Fitting a minibinder to an acidic loop

A loop crowded with aspartate and glutamate poses an awkward chemical problem, because its carboxylates give up their water reluctantly. At this site, on the Hyphomicrobiales protein required for attachment to host cells, they lay beside leucine, isoleucine and tryptophan, mixing charge with nonpolar surface.

The target sequence was: MSSHGIPWKGWVVVCDGSKALMLRNEGDDELINLQVVEVDEEKHAATHEMGTDRPGRVQESAVTGRSAVEQTDWHERAEIEFLGRVAEKLDAMIDSHDIKHLVLVAPPRALGRIREQLTDKVKNVIDTEIDKDLTNLPVDQIEKHVTA

The 88-residue starting binder was: SEEAKEAMREAHRKIVNHLIKKLREGEDEEELIEQFRAFAYYIFKEFMSEEEAREKSEYMAEKVKAAVAQGLDGLQEFFEELLEEVLQ

A model of the two together, with the target as the first chain:
């Protein structure tokens, strides 16, 4: 149970390595009403393997092991880059939305990665960090987790 | 649908009780009316189009604001009548 409710116009940001929900409380600290303001989602991460369609070279097809390693590195780098973009957006949103209170929700690995990229301006408005992956829950369930 | 109307009544009753409590505690009237509008919109959106939900929530907020300006006595009864009007 949270000892501090989310105030009127307080923000909740729920993210993982590929998706971010930017929510604003349109209620008060006793009766929460989170509304989605923005959804950011990583796209195109692994859907285009161009140049793998050449049938005439056996030696070119023998690099499958390196392709698996490259995809692992690509996913990790994509997650870090995505969370960096989320951090930059949060910095801009503090001014554009006059954010004074923010709850940051992310699983531990994503939380560590985004925390390394947050500006002091963003860190100064973060009231609470919650280490859960809530990105795929409906808003009413997110509300329950952040007020519990 | 009568089941949808009863669900809306129950949800709105909770919000109105909260609004009245906060008004009696002296919290900011303008902020509370906007909070009420946002809740009403959220509830209506589950049962009707976004446009209709916006229209009904804005209408209710205007009427509640006017009633609050006249005082808090009878506000519960006013709201119940207003909600039944909107649910027609």
């Amino acid at each position: 149970m949270s000892s501090h409710g989310i105030p009127w116009k307080g923000w909740v940001v729920v993210c993982d390595g590929s998706k971010a929900l930017m929510l604003r409380n349109e209620g008060d600290d006793e009766l929460i009403n989170l509304q989605v303001v923005e959804v950011d989602e990583e796209k195109h991460a692994a859907t285009h393997e161009m140049g793998t369609d050449r049938p005439g070279r056996v030696q070119e097809s023998a690099v499958t092991g390196r392709s698996a390693v490259e995809q692992t590195d690509w996913h990790e780098r994509a997650e870090i880059e995505f969370l960096g973009r989320v951090a930059e957006k949060l910095d801009a949103m503090i001014d554009s939305h006059d954010i004074k209170h923010l709850v940051l929700v992310a699983p531990p690995r994503a939380l560590g990665r985004i925390r390394e990229q947050l500006t002091d301006k963003v860190k100064n408005v973060i009231d609470t960090e919650i280490d859960k992956d809530l990105t795929n829950l409906p808003v009413d369930q997110i509300e329950k987790h952040v007020t519990a | 649908s009568e089941e949808a109307k009863e669900a809306m009544r129950e949800a709105h009753r909770k919000i109105v009780n909260h609004l009245i409590k906060k008004l009696r505690e002296g919290e900011d009237e303008e902020e509370l009316i906007e909070q009420f509008r946002a809740f009403a919109y959220y509830i209506f959106k589950e049962f009707m189009s976004e446009e209709e939900a916006r229209e009904k929530s804005e209408y209710m907020a205007e009427k509640v604001k006017a009633a609050v300006a006249q005082g808090l006595d009878g506000l519960q009864e006013f709201f119940e009548e207003l909600l039944e009007e909107v649910l027609q």

Every structure and binding change here came from computation, and none was measured.

From the binder's first helix, His18 hydrogen-bonded to target Asp28, while Lys21 and Lys22 formed salt bridges with target Glu30. From its second helix, Glu31, Glu34 and Gln35 lay against target Trp8, and Phe39 covered target Gly27, Leu31, Ile32 and Asn33. Each trial made swaps in the parent, the best binder up to that point.

In the first trial, p.Lys22Asn + p.Phe39Leu likely weakened engagement with the target. The parent's lysine had paired with target Glu30, and its phenylalanine had covered the patch around target Leu31. The variant could not be placed reliably, so the cost of losing the charge could not be separated from that of losing the ring.

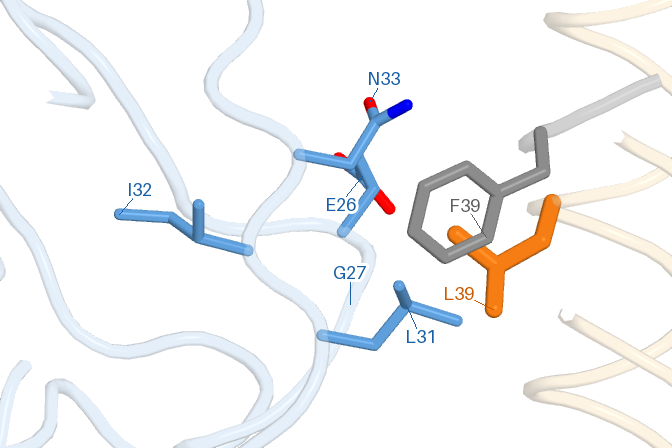
The p.Phe39Leu swap, old side chain gray and new orange, with target Gly27, Leu31 and Asn33 in blue. In every panel, a dashed line is a polar contact in that particular model; the text goes by what most predictions agree on, which may be fewer bonds.

Against the unchanged parent, p.Gln35Ile likely won on binding and was carried forward. Isoleucine kept glutamine's contacts with target Trp8 and Gly27 and added Asp28, while binder Glu27 no longer sat near that aspartate's like charge. A nonpolar side chain plausibly suited the tryptophan better than an amide did.

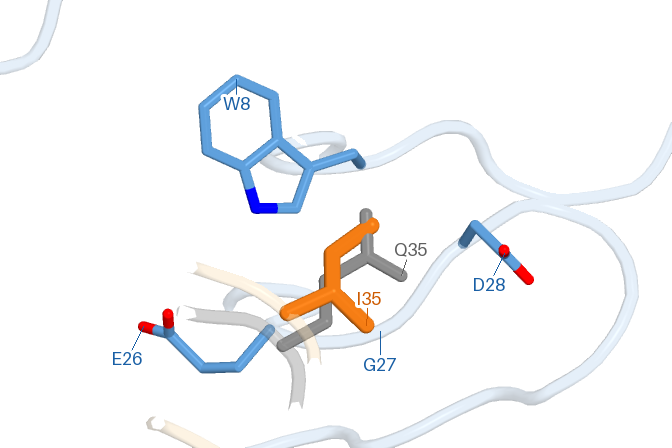
The p.Gln35Ile swap with target Trp8, Gly27 and Asp28.

Next, p.Lys22Arg + p.Glu80Asp made the binder stickier in the prediction, and both swaps were kept. In this parent, lysine had bridged to target Asp29 and Glu30. Arginine also reached target Asp28 and rested against Glu30, probably helped by its broad guanidinium group. Binder position 80, in the fourth helix, made no lasting contact, though neither swap was tested alone.

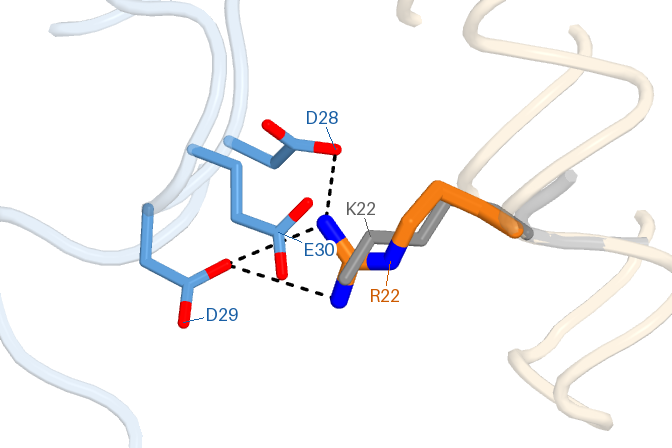
The p.Lys22Arg swap with target Asp28, Asp29 and Glu30.

The p.Phe39Gln variant was predicted to bind far worse. Glutamine touched target Gly27 and hydrogen-bonded to the Leu31 backbone, but gave up the ring's packing against Leu31 and Asn33. Binder Ile35 also lost target Asp28. The hydrogen bond apparently could not repay the lost packing.

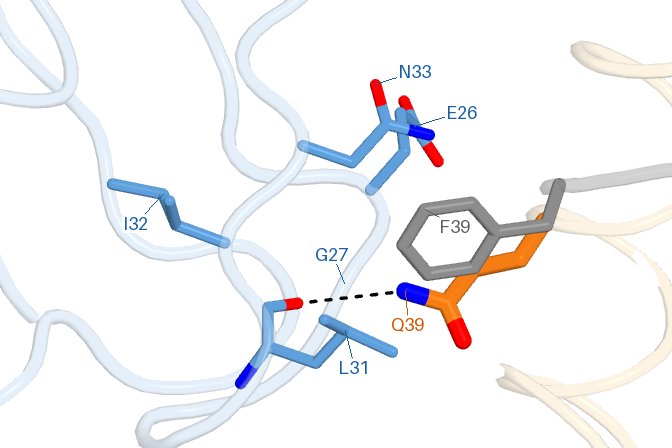
The p.Phe39Gln swap with target Gly27, Leu31 and Asn33.

The combination p.His18Arg + p.Lys21His + p.Arg22Tyr + p.Tyr42Thr was likely a large setback. The original residues had held target Asp28, Asp29, Glu30, Leu31 and Gln35, and no dependable arrangement emerged without them. Removing both salt-bridging side chains was a plausible cause, but not an isolated one.

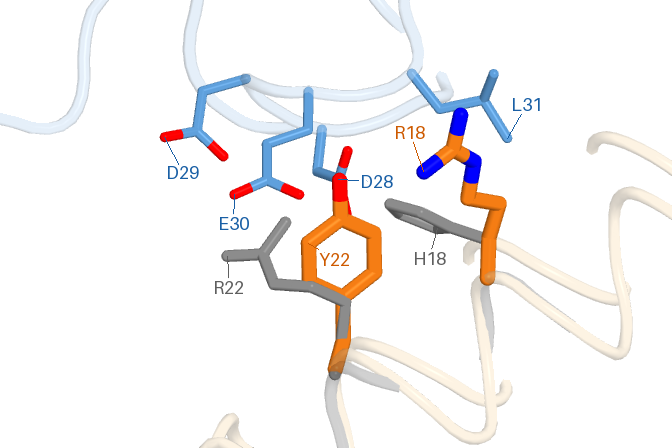
The p.His18Arg + p.Arg22Tyr swaps, overlaid on the parent's pose, with target Asp28 through Leu31.

With p.Glu31Met + p.Ala40Ser + p.Met60Leu + p.Gln70Glu, the binder's predicted hold tightened, and all four swaps entered the parent. Only binder position 31 steadily touched the target, meeting Trp8 before and after. Methionine may have offered the ring a better surface while removing a negative charge near an acidic site, although the other swaps could have contributed.

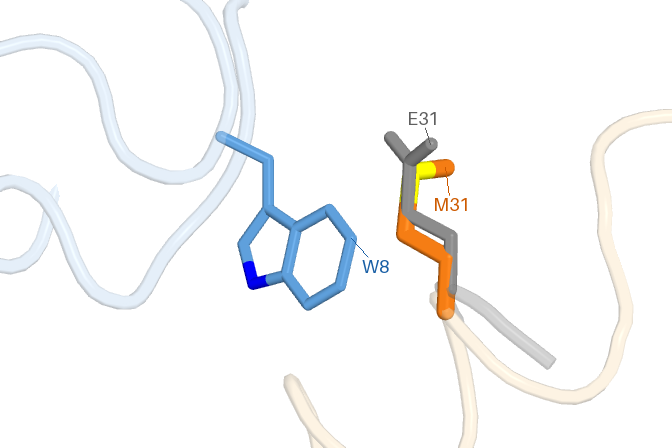
The p.Glu31Met swap with target Trp8.

The p.Ile35Gln variant's engagement likely faded sharply. Glutamine still met target Trp8, Gly27 and Asp28, so the contacts alone did not explain the drop. The reversal did agree with the earlier preference for isoleucine here.

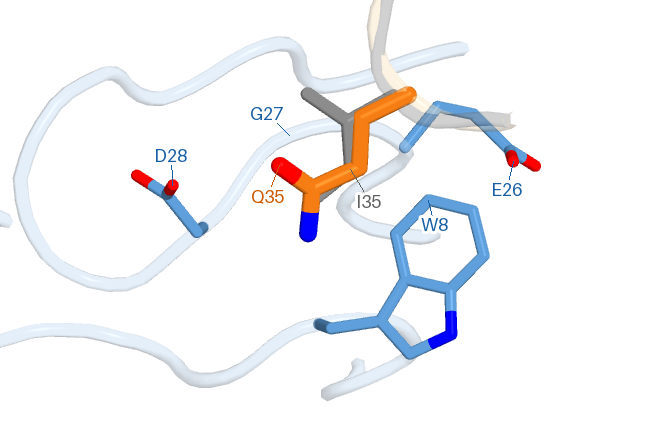
The p.Ile35Gln swap with target Trp8, Gly27 and Asp28.

Against the parent, p.Met31Ile likely tied on binding, and methionine stayed. Both side chains leaned on target Trp8, though binder Glu34 lost touch with that ring in the variant. Binder position 31 seemed to accept more than one nonpolar shape.

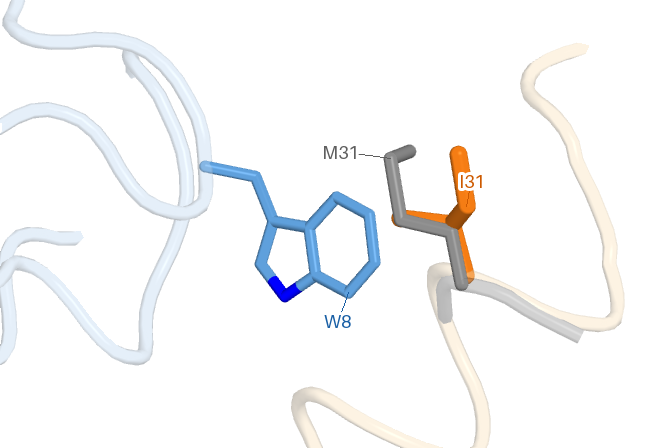
The p.Met31Ile swap with target Trp8.

The pair p.Ile35Leu + p.Phe39Leu left the modelled binder less sticky. The leucines retained their predecessors' partners, but binder Met31 came away from target Trp8 and binder Arg22 stopped packing against target Glu30. New contacts elsewhere did not compensate, suggesting that shape mattered as well as greasiness at one or both positions.

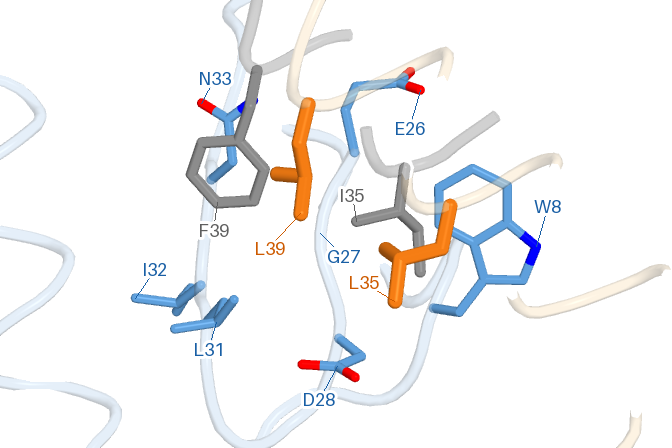
The p.Ile35Leu + p.Phe39Leu swaps with target Trp8, Gly27, Leu31 and Asn33.

The p.Arg22Tyr + p.Met31Leu + p.Ala38His + p.Tyr42Asn variant was expected to bind far worse. It gave up arginine's salt bridges and altered second-helix residues facing target Trp8, Glu26 and Gln35. With no trustworthy complex to inspect, no single swap could be blamed.

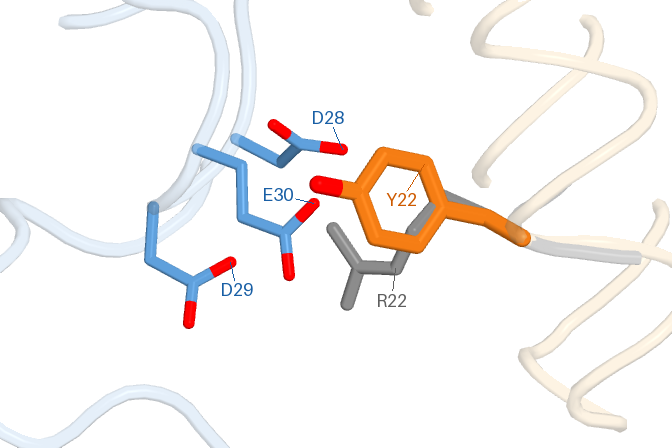
The p.Arg22Tyr swap, overlaid on the parent's pose, with target Asp28, Asp29 and Glu30.

The p.Ala38Val swap was likely a wash and was not kept. Alanine had only grazed target Glu26 and Asn33, whereas valine settled against Glu26. There was room for more bulk, but nonpolar contact with an acidic residue apparently earned little.

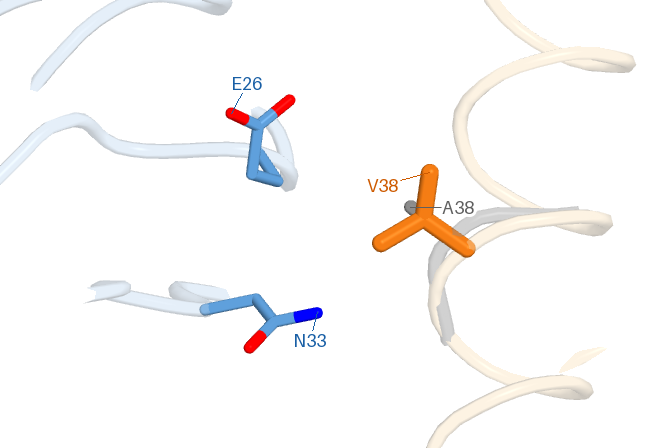
The p.Ala38Val swap with target Glu26 and Asn33.

With p.Lys21Leu, the predicted hold loosened greatly. Leucine could not replace lysine's salt bridge to target Glu30, and the variant found no convincing placement. Because this swap came alone, it suggested that Lys21 mattered even with Arg22 beside it on the binder.

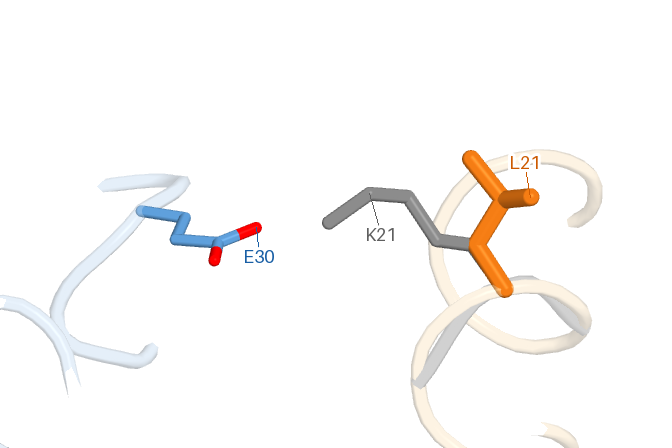
The p.Lys21Leu swap, overlaid on the parent's pose, with target Glu30.

For p.Arg22Lys + p.Phe39Ser + p.Glu46Arg + p.Phe78Trp, engagement likely fell steeply. Lysine bridged only to target Glu30, and serine scarcely reached target Leu31 and Asn33. Binder positions 46 and 78 had no stable target contact, so the thinner charge pairing and missing ring were the likelier causes.

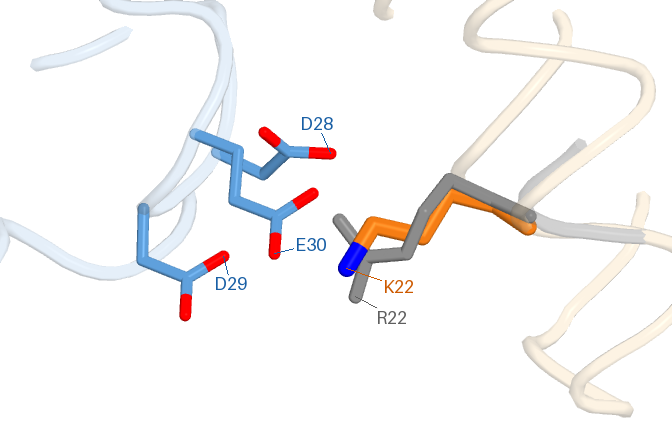
The p.Arg22Lys swap with target Asp28, Asp29 and Glu30.

Against the parent, p.Ile35Gln + p.Tyr42Gly likely lost by a wide margin. The new glutamine missed target Asp28, and glycine gave up tyrosine's packing against target Gln35, although binder Lys45 gained a hydrogen bond there. Since p.Ile35Gln had been costly alone, the tyrosine's worth remained uncertain.

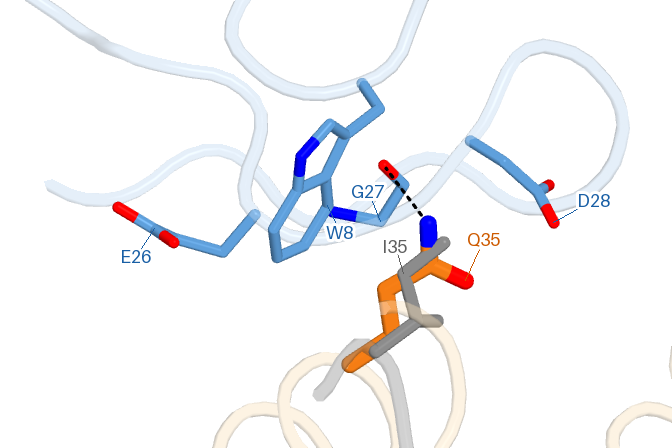
The p.Ile35Gln swap with target Trp8, Gly27 and Asp28.

The p.Glu34Arg swap was likely a setback. Arginine stayed against target Trp8 and removed the close approach of like charges at target Glu26. That looked favorable on paper, and the contacts did not account for the result.

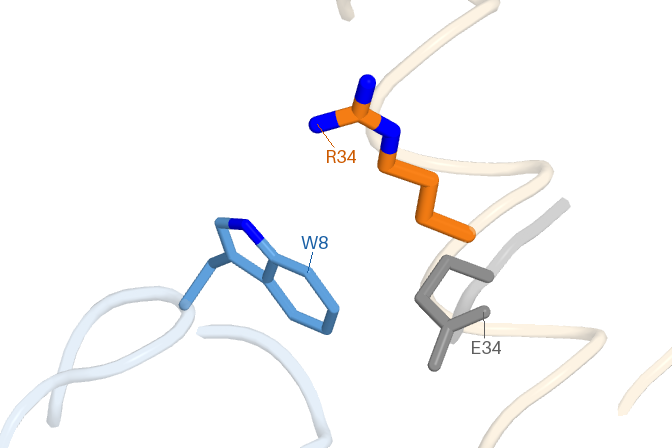
The p.Glu34Arg swap with target Trp8.

With p.Met31Tyr + p.Ile35Lys, the computed hold slackened greatly. Both original side chains had rested on target Trp8, and the variant's position was uncertain. Lysine might seem suited to nearby target Asp28, but extra charge, extra bulk or both may have spoiled the nonpolar packing.

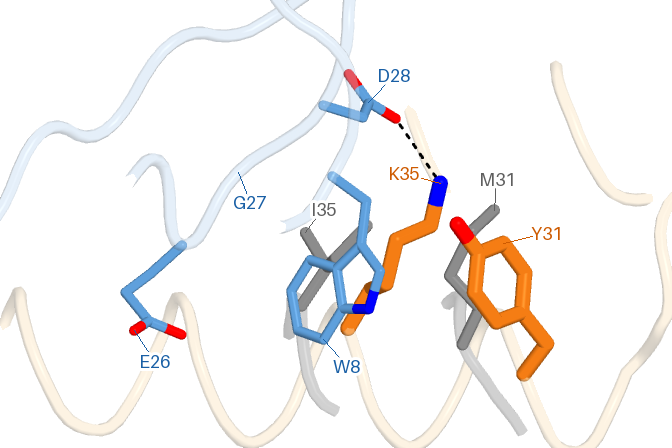
The p.Met31Tyr + p.Ile35Lys swaps with target Trp8, Gly27 and Asp28.

The p.Ile35Tyr variant's engagement likely dropped sharply. Isoleucine had fitted against target Trp8, Gly27 and Asp28, whereas tyrosine yielded no reliable complex. Its long, rigid side chain may have been too large for that space.

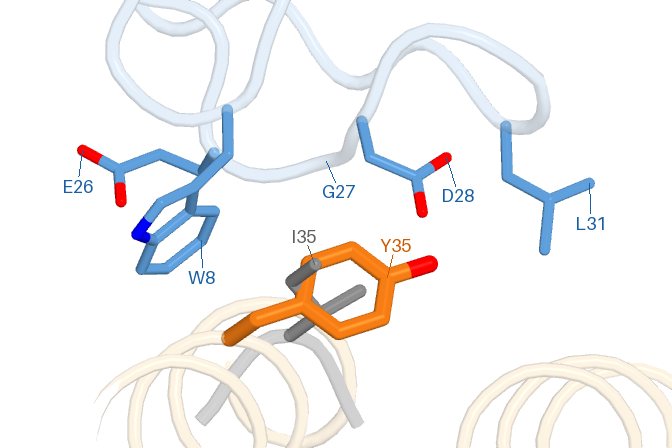
The p.Ile35Tyr swap with target Trp8, Gly27, Asp28 and Leu31.

The p.Arg22Lys + p.Met31Glu + p.Phe39Asn + p.Met48Tyr variant was predicted to bind far worse. It changed the partners of the target's acidic stretch, Trp8 and Leu31 together, plus a binder loop residue without lasting contact. No credible placement emerged, and the individual effects remained unresolved.

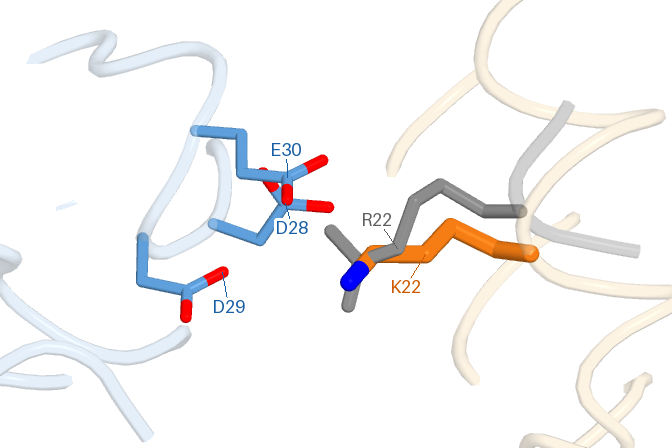
The p.Arg22Lys swap with target Asp28, Asp29 and Glu30.

The best design was therefore the parent from the sixth trial, carrying p.Lys22Arg + p.Glu31Met + p.Gln35Ile + p.Ala40Ser + p.Met60Leu + p.Gln70Glu + p.Glu80Asp. Its interface was modelled with confidence, and its predicted binding was far better than that of the starting binder.

Its sequence was: SEEAKEAMREAHRKIVNHLIKRLREGEDEEMLIEIFRAFSYYIFKEFMSEEEAREKSEYLAEKVKAAVAEGLDGLQEFFDELLEEVLQ

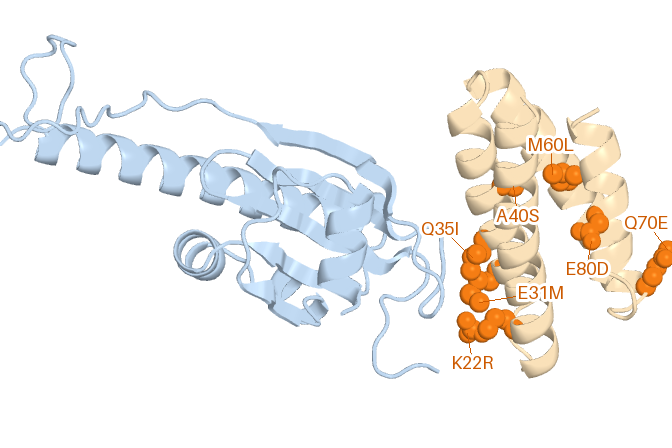
The final complex, with the target pale blue, the binder pale orange and side chains changed from the start as orange spheres.

The predictions favored positive charge on the binder's first helix and well-fitted nonpolar side chains on its second. On the first, that meant Lys21 against target Glu30 and Arg22 spanning target Asp28, Asp29 and Glu30. On the second, it meant Ile35 against target Trp8 and Gly27, methionine or isoleucine at position 31 beside the same tryptophan, and the Phe39 ring over target Leu31 and Asn33. Binder His18 and Tyr42 added contacts but were never changed alone, and binder position 38 accepted alanine or valine.

The predictions argued against removing the binder's salt-bridging residues, putting glutamine or tyrosine at its position 35, or trading its Phe39 for a polar side chain. They also did not reward positive charge everywhere: binder position 34 fared better as glutamate than as arginine, despite the acidic target residue nearby.